# Reading a minibinder's interface with a DUF169 protein

The target, a DUF169 domain-containing protein from Methanomicrobia: MANYAEMSSKLKTLLGLKGSPVAVRLIKERSEIPAGTPELKEKLRHCEMVQKARGGDVFYATREQHACAGGAGALGIMETPEKIKSGEFYFGLGRFKTLESAKKTMDAVPRTNKQFIASLYAPLEKAGFKPDAIVIIGNPKQLLKIAQSNIYEKGGRNIVSFSGIQSVCADAVAQVYNTGEMNASFGCDGSRKNAKIADDELVVGIPEAKLESLVEALEKISK

The starting minibinder, 65 residues long: VSELFDGLSPEDRKVRQKFISDLRADLEAGSEPPPFFTEEGLELLREHRGITSLAELAEFVDEIE

Structure prediction before any mutation:
């Protein structure tokens, strides 16, 4: 089994992270939830849940606790509301010049297109489960080192995809789940305001399958 | 008509008008708005109209109907 506590310690130390990397797992069946994991006692957005786990909490959330329909929809815990899928919601908010440009953006939002009953969160060092994605919130210098680590072995370019709409849920988790590749995002207005993402912080999602090699690369480039 | 509708095609204008009308109907019914709408919707209307509260939003919706 991968040593998540050791990898989290290395990530925090080598990057100078202010909080833990966050392990996120999308749950198909109740039996996948480690025994003794508390159910979240409040209604929060996914981005807020990430920050709660970044601060040390371990928990799971069902659709009853997911306050953000866009976020829960991208993760596959809810159906995405039609007003969001159609572009009407974000066009109504004035985020797009036309309904057509809003719909084009909504059609491109990463979604798992699976049915999950819950999302599971822990700081990486406390993860008693194999995550689908590891979410790191950090400044541009910290994310630069992550990006360099991602191409350390094979070289080339980092390819990331984002729109500024549905970030911590879609860009950092659903995209990573769907592709098995790292993704980065600037956040979105909702996540920055509601999850208190600082002006100098960005978001990256890392697939579990690439975590160990990424940490090893980070050690090499940090010497 | 208000600045919220300036430059919109007739079709897009109807869509935004319906969005605002539906928001007003939800407020009058005492329904909870979508979890992330009330804050973002108020910021949109504040930026374009100086609206800073749900009471002011409801008044604005009355003006366009």
């Amino acid at each position: 089994m991968a040593n998540y506590a050791e990898m989290s310690s290395k990530l925090k130390t080598l990057l100078g992270l202010k909080g833990s990397p966050v392990a996120v797992r999308l749950i198909k069946e109740r039996s996948e939830i480690p025994a003794g994991t508390p159910e979240l006692k409040e209604k929060l957005r996914h981005c807020e849940m990430v920050q709660k786990a970044r601060g040390g909490d371990v928990f799971y959330a069902t659709r009853e606790q997911h306050a953000c329909a866009g976020g829960a929809g991208a993760l596959g815990i809810m159906e995405t509301p039609e007003k969001i899928k159609s572009g009407e919601f974000y066009f109504g908010l004035g985020r797009f010049k036309t309904l057509e440009s809003a719909k084009k953006t909504m059609d491109a939002v990463p979604r798992t297109n699976k049915q999950f009953i819950a999302s599971l969160y822990a700081p990486l060092e406390k993860a008693g489960f194999k995550p689908d994605a590891i979410v790191i919130i950090g400044n541009p210098k910290q994310l630069l080192k992550i990006a360099q680590s991602n191409i350390y072995e094979k070289g080339g370019r980092n390819i990331v995809s984002f729109s500024g709409i549905q970030s911590v849920c879609a860009d950092a988790v659903a995209q990573v789940y769907n592709t098995g590749e790292m993704n980065a995002s600037f956040g979105c207005d909702g996540s920055r305001k509601n999850a208190k993402i600082a002006d100098d912080e960005l978001v990256v999602g890392i697939p579990e399958a690439k975590l160990e090699s990424l940490v090893e690369a980070l050690e090499k480039i940090s010497k | 008509v208000s600045e919220l509708f300036d430059g919109l095609s007739p079709e897009d204008r109807k869509v935004r008008q319906k969005f605002i009308s539906d928001l007003r109907a939800d407020l009058e019914a005492g329904s909870e708005p979508p979890p992330f709408f009330t804050e973002e919707g108020l910021e949109l209307l504040r930026e374009h109209r100086g609206i800073t509260s749900l009471a002011e939003l409801a008044e604005f919706v009355d003006e366009i109907e």

The target's site mixes nonpolar residues (Pro81, Ile84, Phe89, Phe91, Leu93, Leu99) with charged ones (Arg45, Lys83, Glu88, Lys193). Every structure and binding effect here is computed, not measured.

Each set of edits is made to the best binder so far, the working design. We begin with one that cannot be placed reliably on the target.

## The two helices

Is a design with phenylalanine 37 to methionine, glutamate 43 to aspartate and leucine 44 to tyrosine a downgrade? No, a predicted upgrade, and it becomes the working design. On the binder's second helix, Met37 settles against the target's Pro81, Ile84 and Phe89, Asp43 forms a salt bridge with target Lys193, and Tyr44 rests on target Leu93. Each pairing makes chemical sense, but we cannot divide the credit.

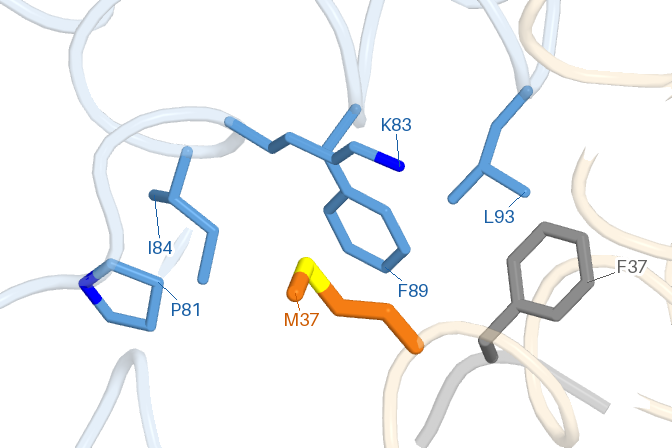
Phenylalanine 37 (gray) to methionine (orange), with target Pro81, Ile84 and Phe89 (blue). Only one of the repeated predictions is pictured each time, with dashes for its possible hydrogen bonds; the description keeps to bonds found in a majority of the models.

What comes of methionine 37 to aspartate with aspartate 43 to glutamine? A reduction in predicted binding, with no dependable placement. Plausibly, a charge suits Met37's nonpolar patch poorly, and neutral glutamine cannot replace the salt bridge.

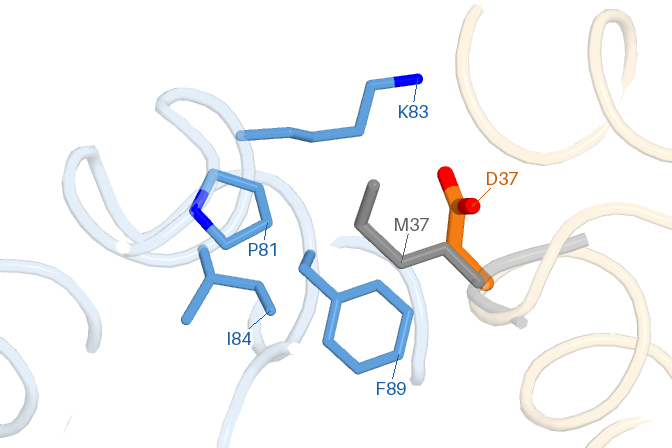
Methionine 37 to aspartate, with target Pro81, Ile84 and Phe89.

Would valine 15 to isoleucine, isoleucine 20 to leucine and methionine 37 to phenylalanine make binding weaker or stronger? Weaker, by prediction, and the placement becomes uncertain. On the first helix, Val15 lies against target Glu88, Phe91 and Leu99, while Ile20 has no lasting partner. Extra bulk at 15 or 37 may fit badly.

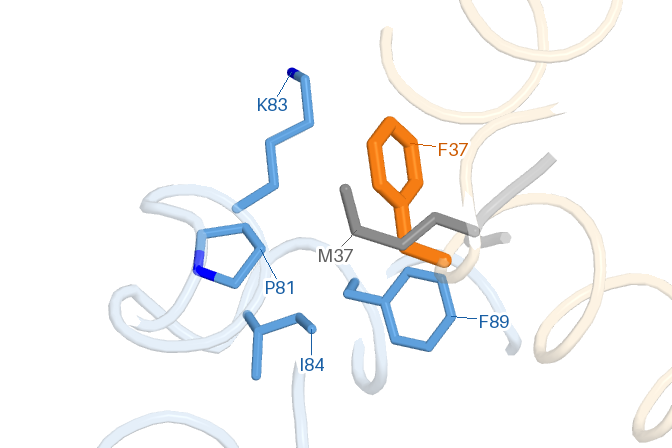
Methionine 37 to phenylalanine, with target Pro81, Ile84 and Phe89.

Do aspartate 43 to leucine and tyrosine 44 to valine help or hurt? They hurt predicted binding and leave the complex poorly defined. Leucine cannot pair with target Lys193, and valine offers target Leu93 less surface; either could matter.

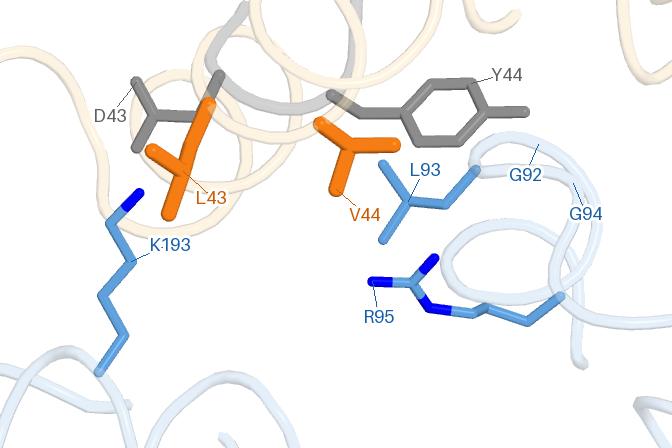
Tyrosine 44 to valine and aspartate 43 to leucine, with target Leu93 and Lys193.

How does predicted affinity change with valine 15 to lysine and methionine 37 to valine? It falls. No trustworthy arrangement emerges, but lysine may disturb a largely nonpolar contact, and valine may lack methionine's reach.

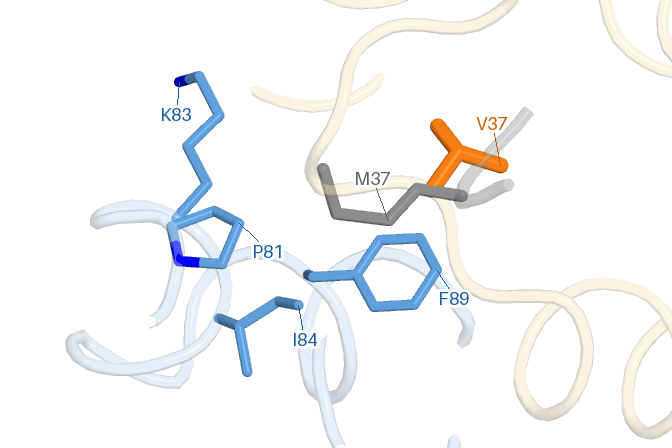
Methionine 37 to valine, with target Pro81, Ile84 and Phe89.

## The amino-terminal loop and the helix faces

Should leucine 4 to tyrosine with tyrosine 44 to threonine count as a downgrade? No, a computed upgrade, and both edits carry forward. Where the binder's loop residue Leu4 has no regular partner, Tyr4 hydrogen-bonds to the backbone of target Gly92, perhaps anchoring the loop. Binder Thr44 keeps the contact with target Leu93, and binder Phe36 gains one with target Arg45.

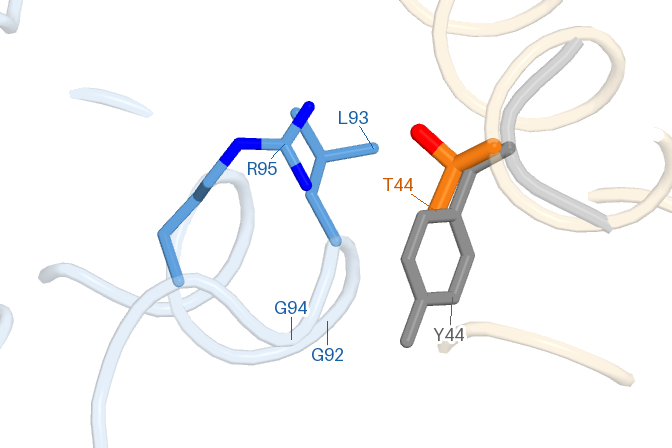
Tyrosine 44 to threonine, with target Gly92, Leu93 and Arg95.

What is the outcome of tyrosine 4 to histidine with phenylalanine 36 to isoleucine? A large reduction in predicted binding, without a reliable placement. Histidine may fall short of target Gly92, while isoleucine lacks the ring that lies against target Arg45, Cys68 and Phe89.

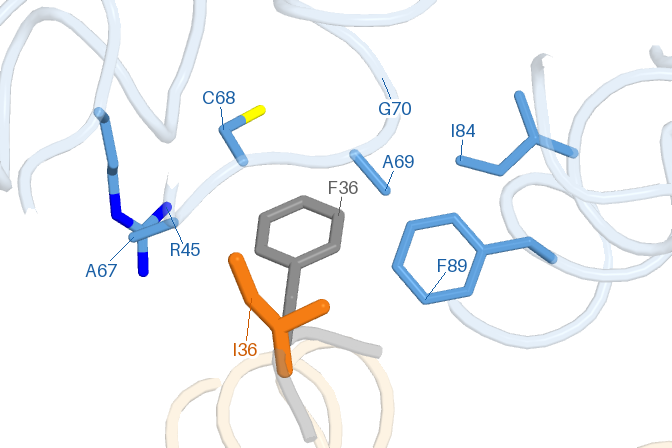
Phenylalanine 36 to isoleucine, overlaid on the earlier pose, with target Arg45, Cys68 and Phe89.

Would lysine 18 to arginine with phenylalanine 36 to serine weaken or strengthen binding? Strengthen it, the prediction says, so we keep both. Binder Lys18 sits near the like charge of target Lys83; arginine instead grazes target Glu88, possibly easing repulsion. Ser36 only brushes target Phe89, so the ring is dispensable here. Meanwhile binder Met37 leaves its patch, it and Phe19 meet target Leu93, and binder Glu40 hydrogen-bonds to target Tyr90.

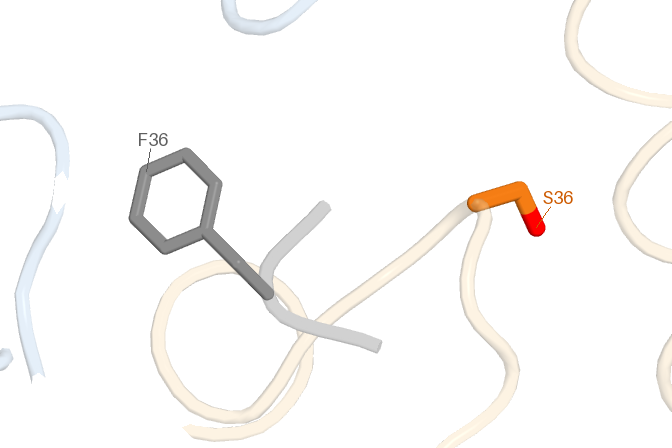
Phenylalanine 36 to serine, with the old binder overlaid on the new pose.

Do aspartate 6 to arginine, threonine 44 to tyrosine and threonine 52 to histidine help or hurt? They hurt predicted binding badly. Loop positions 6 and 52 stay unengaged, and tyrosine meets target Leu93 and Arg95 just as threonine does. The cost may lie elsewhere: although binder Thr38 gains target Phe89, binder Phe19, Glu40 and Asp43 lose their respective interactions with target Leu93, Phe89 and Lys193.

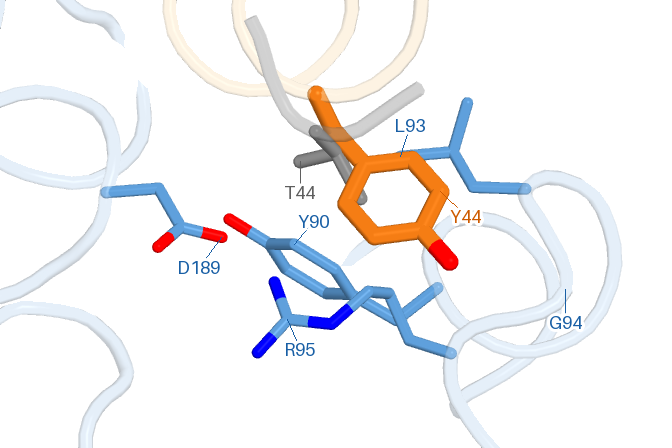
Threonine 44 to tyrosine, with target Leu93, Arg95 and Asp189.

What happens to predicted affinity with tyrosine 4 to threonine, aspartate 12 to glutamate, phenylalanine 19 to arginine and aspartate 43 to alanine? It falls sharply, and no credible complex remains. All four original residues touch the target: Tyr4 at its Gly92, Asp12 at its Phe91 and Leu99, Phe19 around its Phe89 and Leu93, and Asp43 around its Lys193. Disturbing any could be responsible.

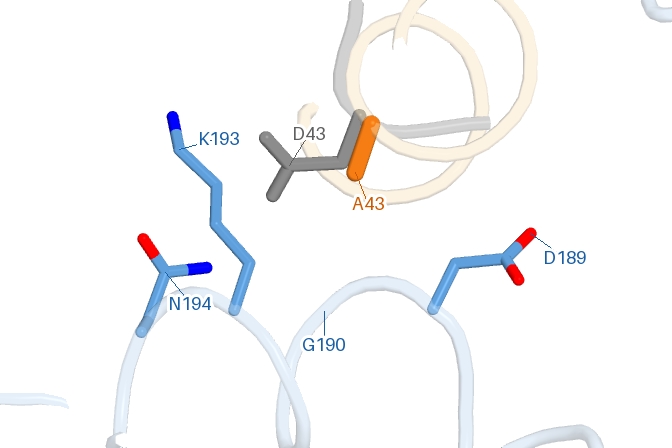
Aspartate 43 to alanine, overlaid on the earlier pose, with target Gly190, Lys193 and Asn194.

Is a design with tyrosine 4 to phenylalanine, valine 15 to leucine and glutamate 47 to alanine a downgrade? Yes, a large predicted one, with its placement in doubt. Phenylalanine lacks the hydroxyl that presumably bonds to target Gly92. But leucine may also crowd target Phe91, and alanine removes most of a side chain touching target Asp189.

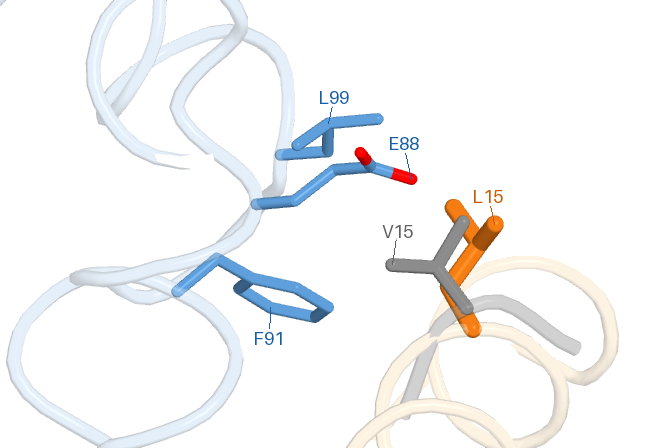
Valine 15 to leucine, with target Glu88, Phe91 and Leu99.

## Along the second helix

What follows from serine 36 to methionine, aspartate 43 to tyrosine, threonine 44 to lysine and histidine 48 to tryptophan? A reduction in computed binding. Met36 reaches target Cys68, and Lys44 pairs with target Asp189, though close to the target's positive Arg95. These gains apparently cannot offset the losses, which include Asp43's salt bridge and His48's hydrogen bond to target Asp189.

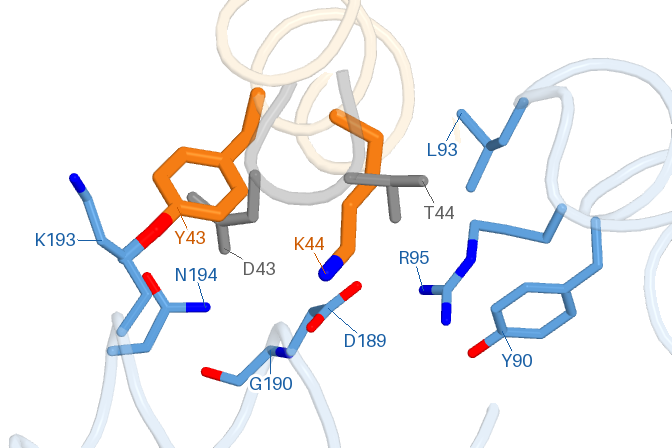
Threonine 44 to lysine and aspartate 43 to tyrosine, with target Arg95, Asp189 and Lys193.

Would valine 1 to methionine, glycine 41 to alanine, threonine 44 to tyrosine and arginine 46 to alanine give weaker or stronger binding? Stronger, as modelled, and all four enter the working design. Position 1 stays unengaged. Ala41, a better helix former than glycine, rests on target Phe89; Tyr44 adds hydrogen bonds to target Arg95 and Asp189; and Ala46 removes a positive charge beside target Lys193. Binder Met37 returns to its earlier patch. The same edit at 44 has now accompanied both a loss and a gain, so its companions probably matter.

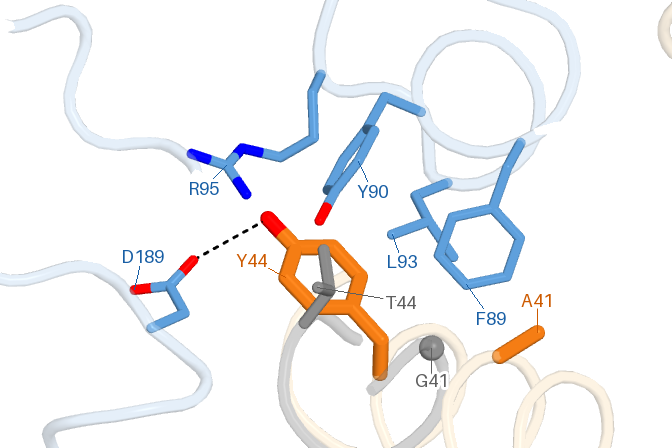
Threonine 44 to tyrosine and glycine 41 to alanine, with target Phe89, Arg95 and Asp189.

## Around the edges of the interface

Do phenylalanine 5 to leucine and aspartate 6 to arginine help or hurt? They help predicted binding, and both stay. Neither loop position holds a target contact before or after, so the effect may be indirect. Binder Arg18 gains a salt bridge to target Glu88, binder Val15 touches that residue again, and binder Phe19 regains target Leu93, while Tyr44 gives up both hydrogen bonds.

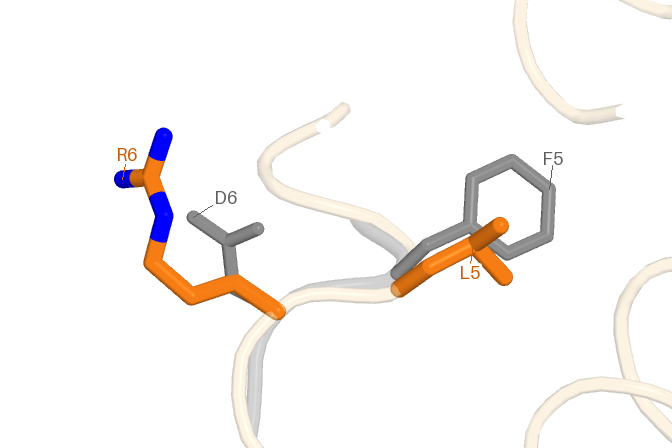
Phenylalanine 5 to leucine and aspartate 6 to arginine on the binder.

Where does predicted affinity go with tyrosine 4 to threonine and arginine 18 to glutamate? Steeply down. Neither new side chain engages the target. Losing the hydrogen bond to its Gly92 and the salt bridge to its Glu88 is the likely cost.

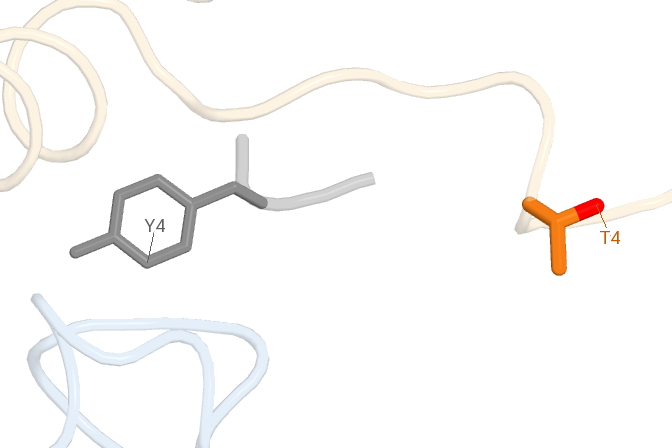
Tyrosine 4 to threonine, with the old binder overlaid on the new pose.

Should aspartate 22 to proline with alanine 41 to serine count as a downgrade? Yes, a large one in the prediction. Binder position 22 loses its salt bridge to target Lys83, and proline may distort the first helix. Ser41, like the alanine it replaces, only skims the target.

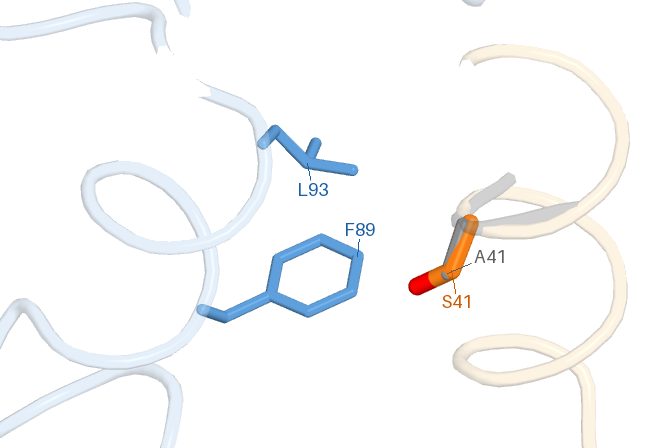
Alanine 41 to serine, with target Phe89 and Leu93.

## The whole interface

The best design is the one that adds Leu5 and Arg6, predicted to bind far better than the start: MSEYLRGLSPEDRKVRQRFISDLRADLEAGSEPPPSMTEEALDYLAEHRGITSLAELAEFVDEIE

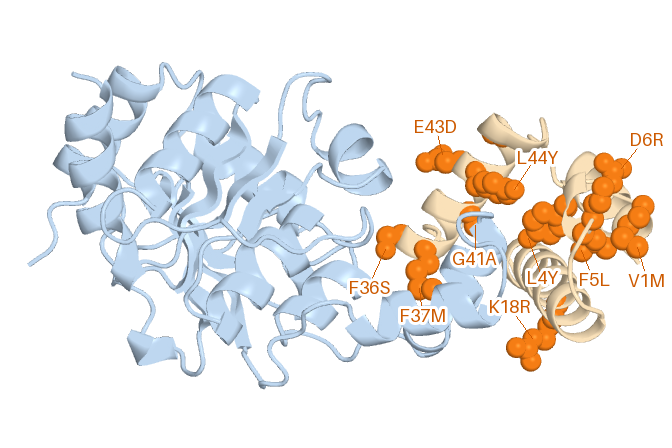
The final complex, with the target pale blue, the binder pale orange and side chains that differ from the start as orange spheres.

So what does this target want? The predictions favor a nonpolar center: flexible Met37 against the target's Pro81, Ile84 and Phe89, aromatic Phe19 across its Phe89 and Leu93, and compact Val15 beside its Phe91 and Leu99.

Around that center they favor hydrogen bonds to the target's backbone, from binder Tyr4, Asp12 and Arg16, and complementary charges: binder Arg18, Asp22, Glu39 and Asp43 facing target Glu88, Lys83, Arg45 and Lys193, respectively. Small residues serve at binder positions 36, 41 and 46, while position 44 can cover target Leu93 with tyrosine or threonine, depending on context.

The predictions disfavor designs that replace Tyr4, Val15, Met37 or Asp43, put charge into the nonpolar center, reverse the charge at 18 or place proline at 22. Because the edits always come in groups, each preference for a single position remains an inference.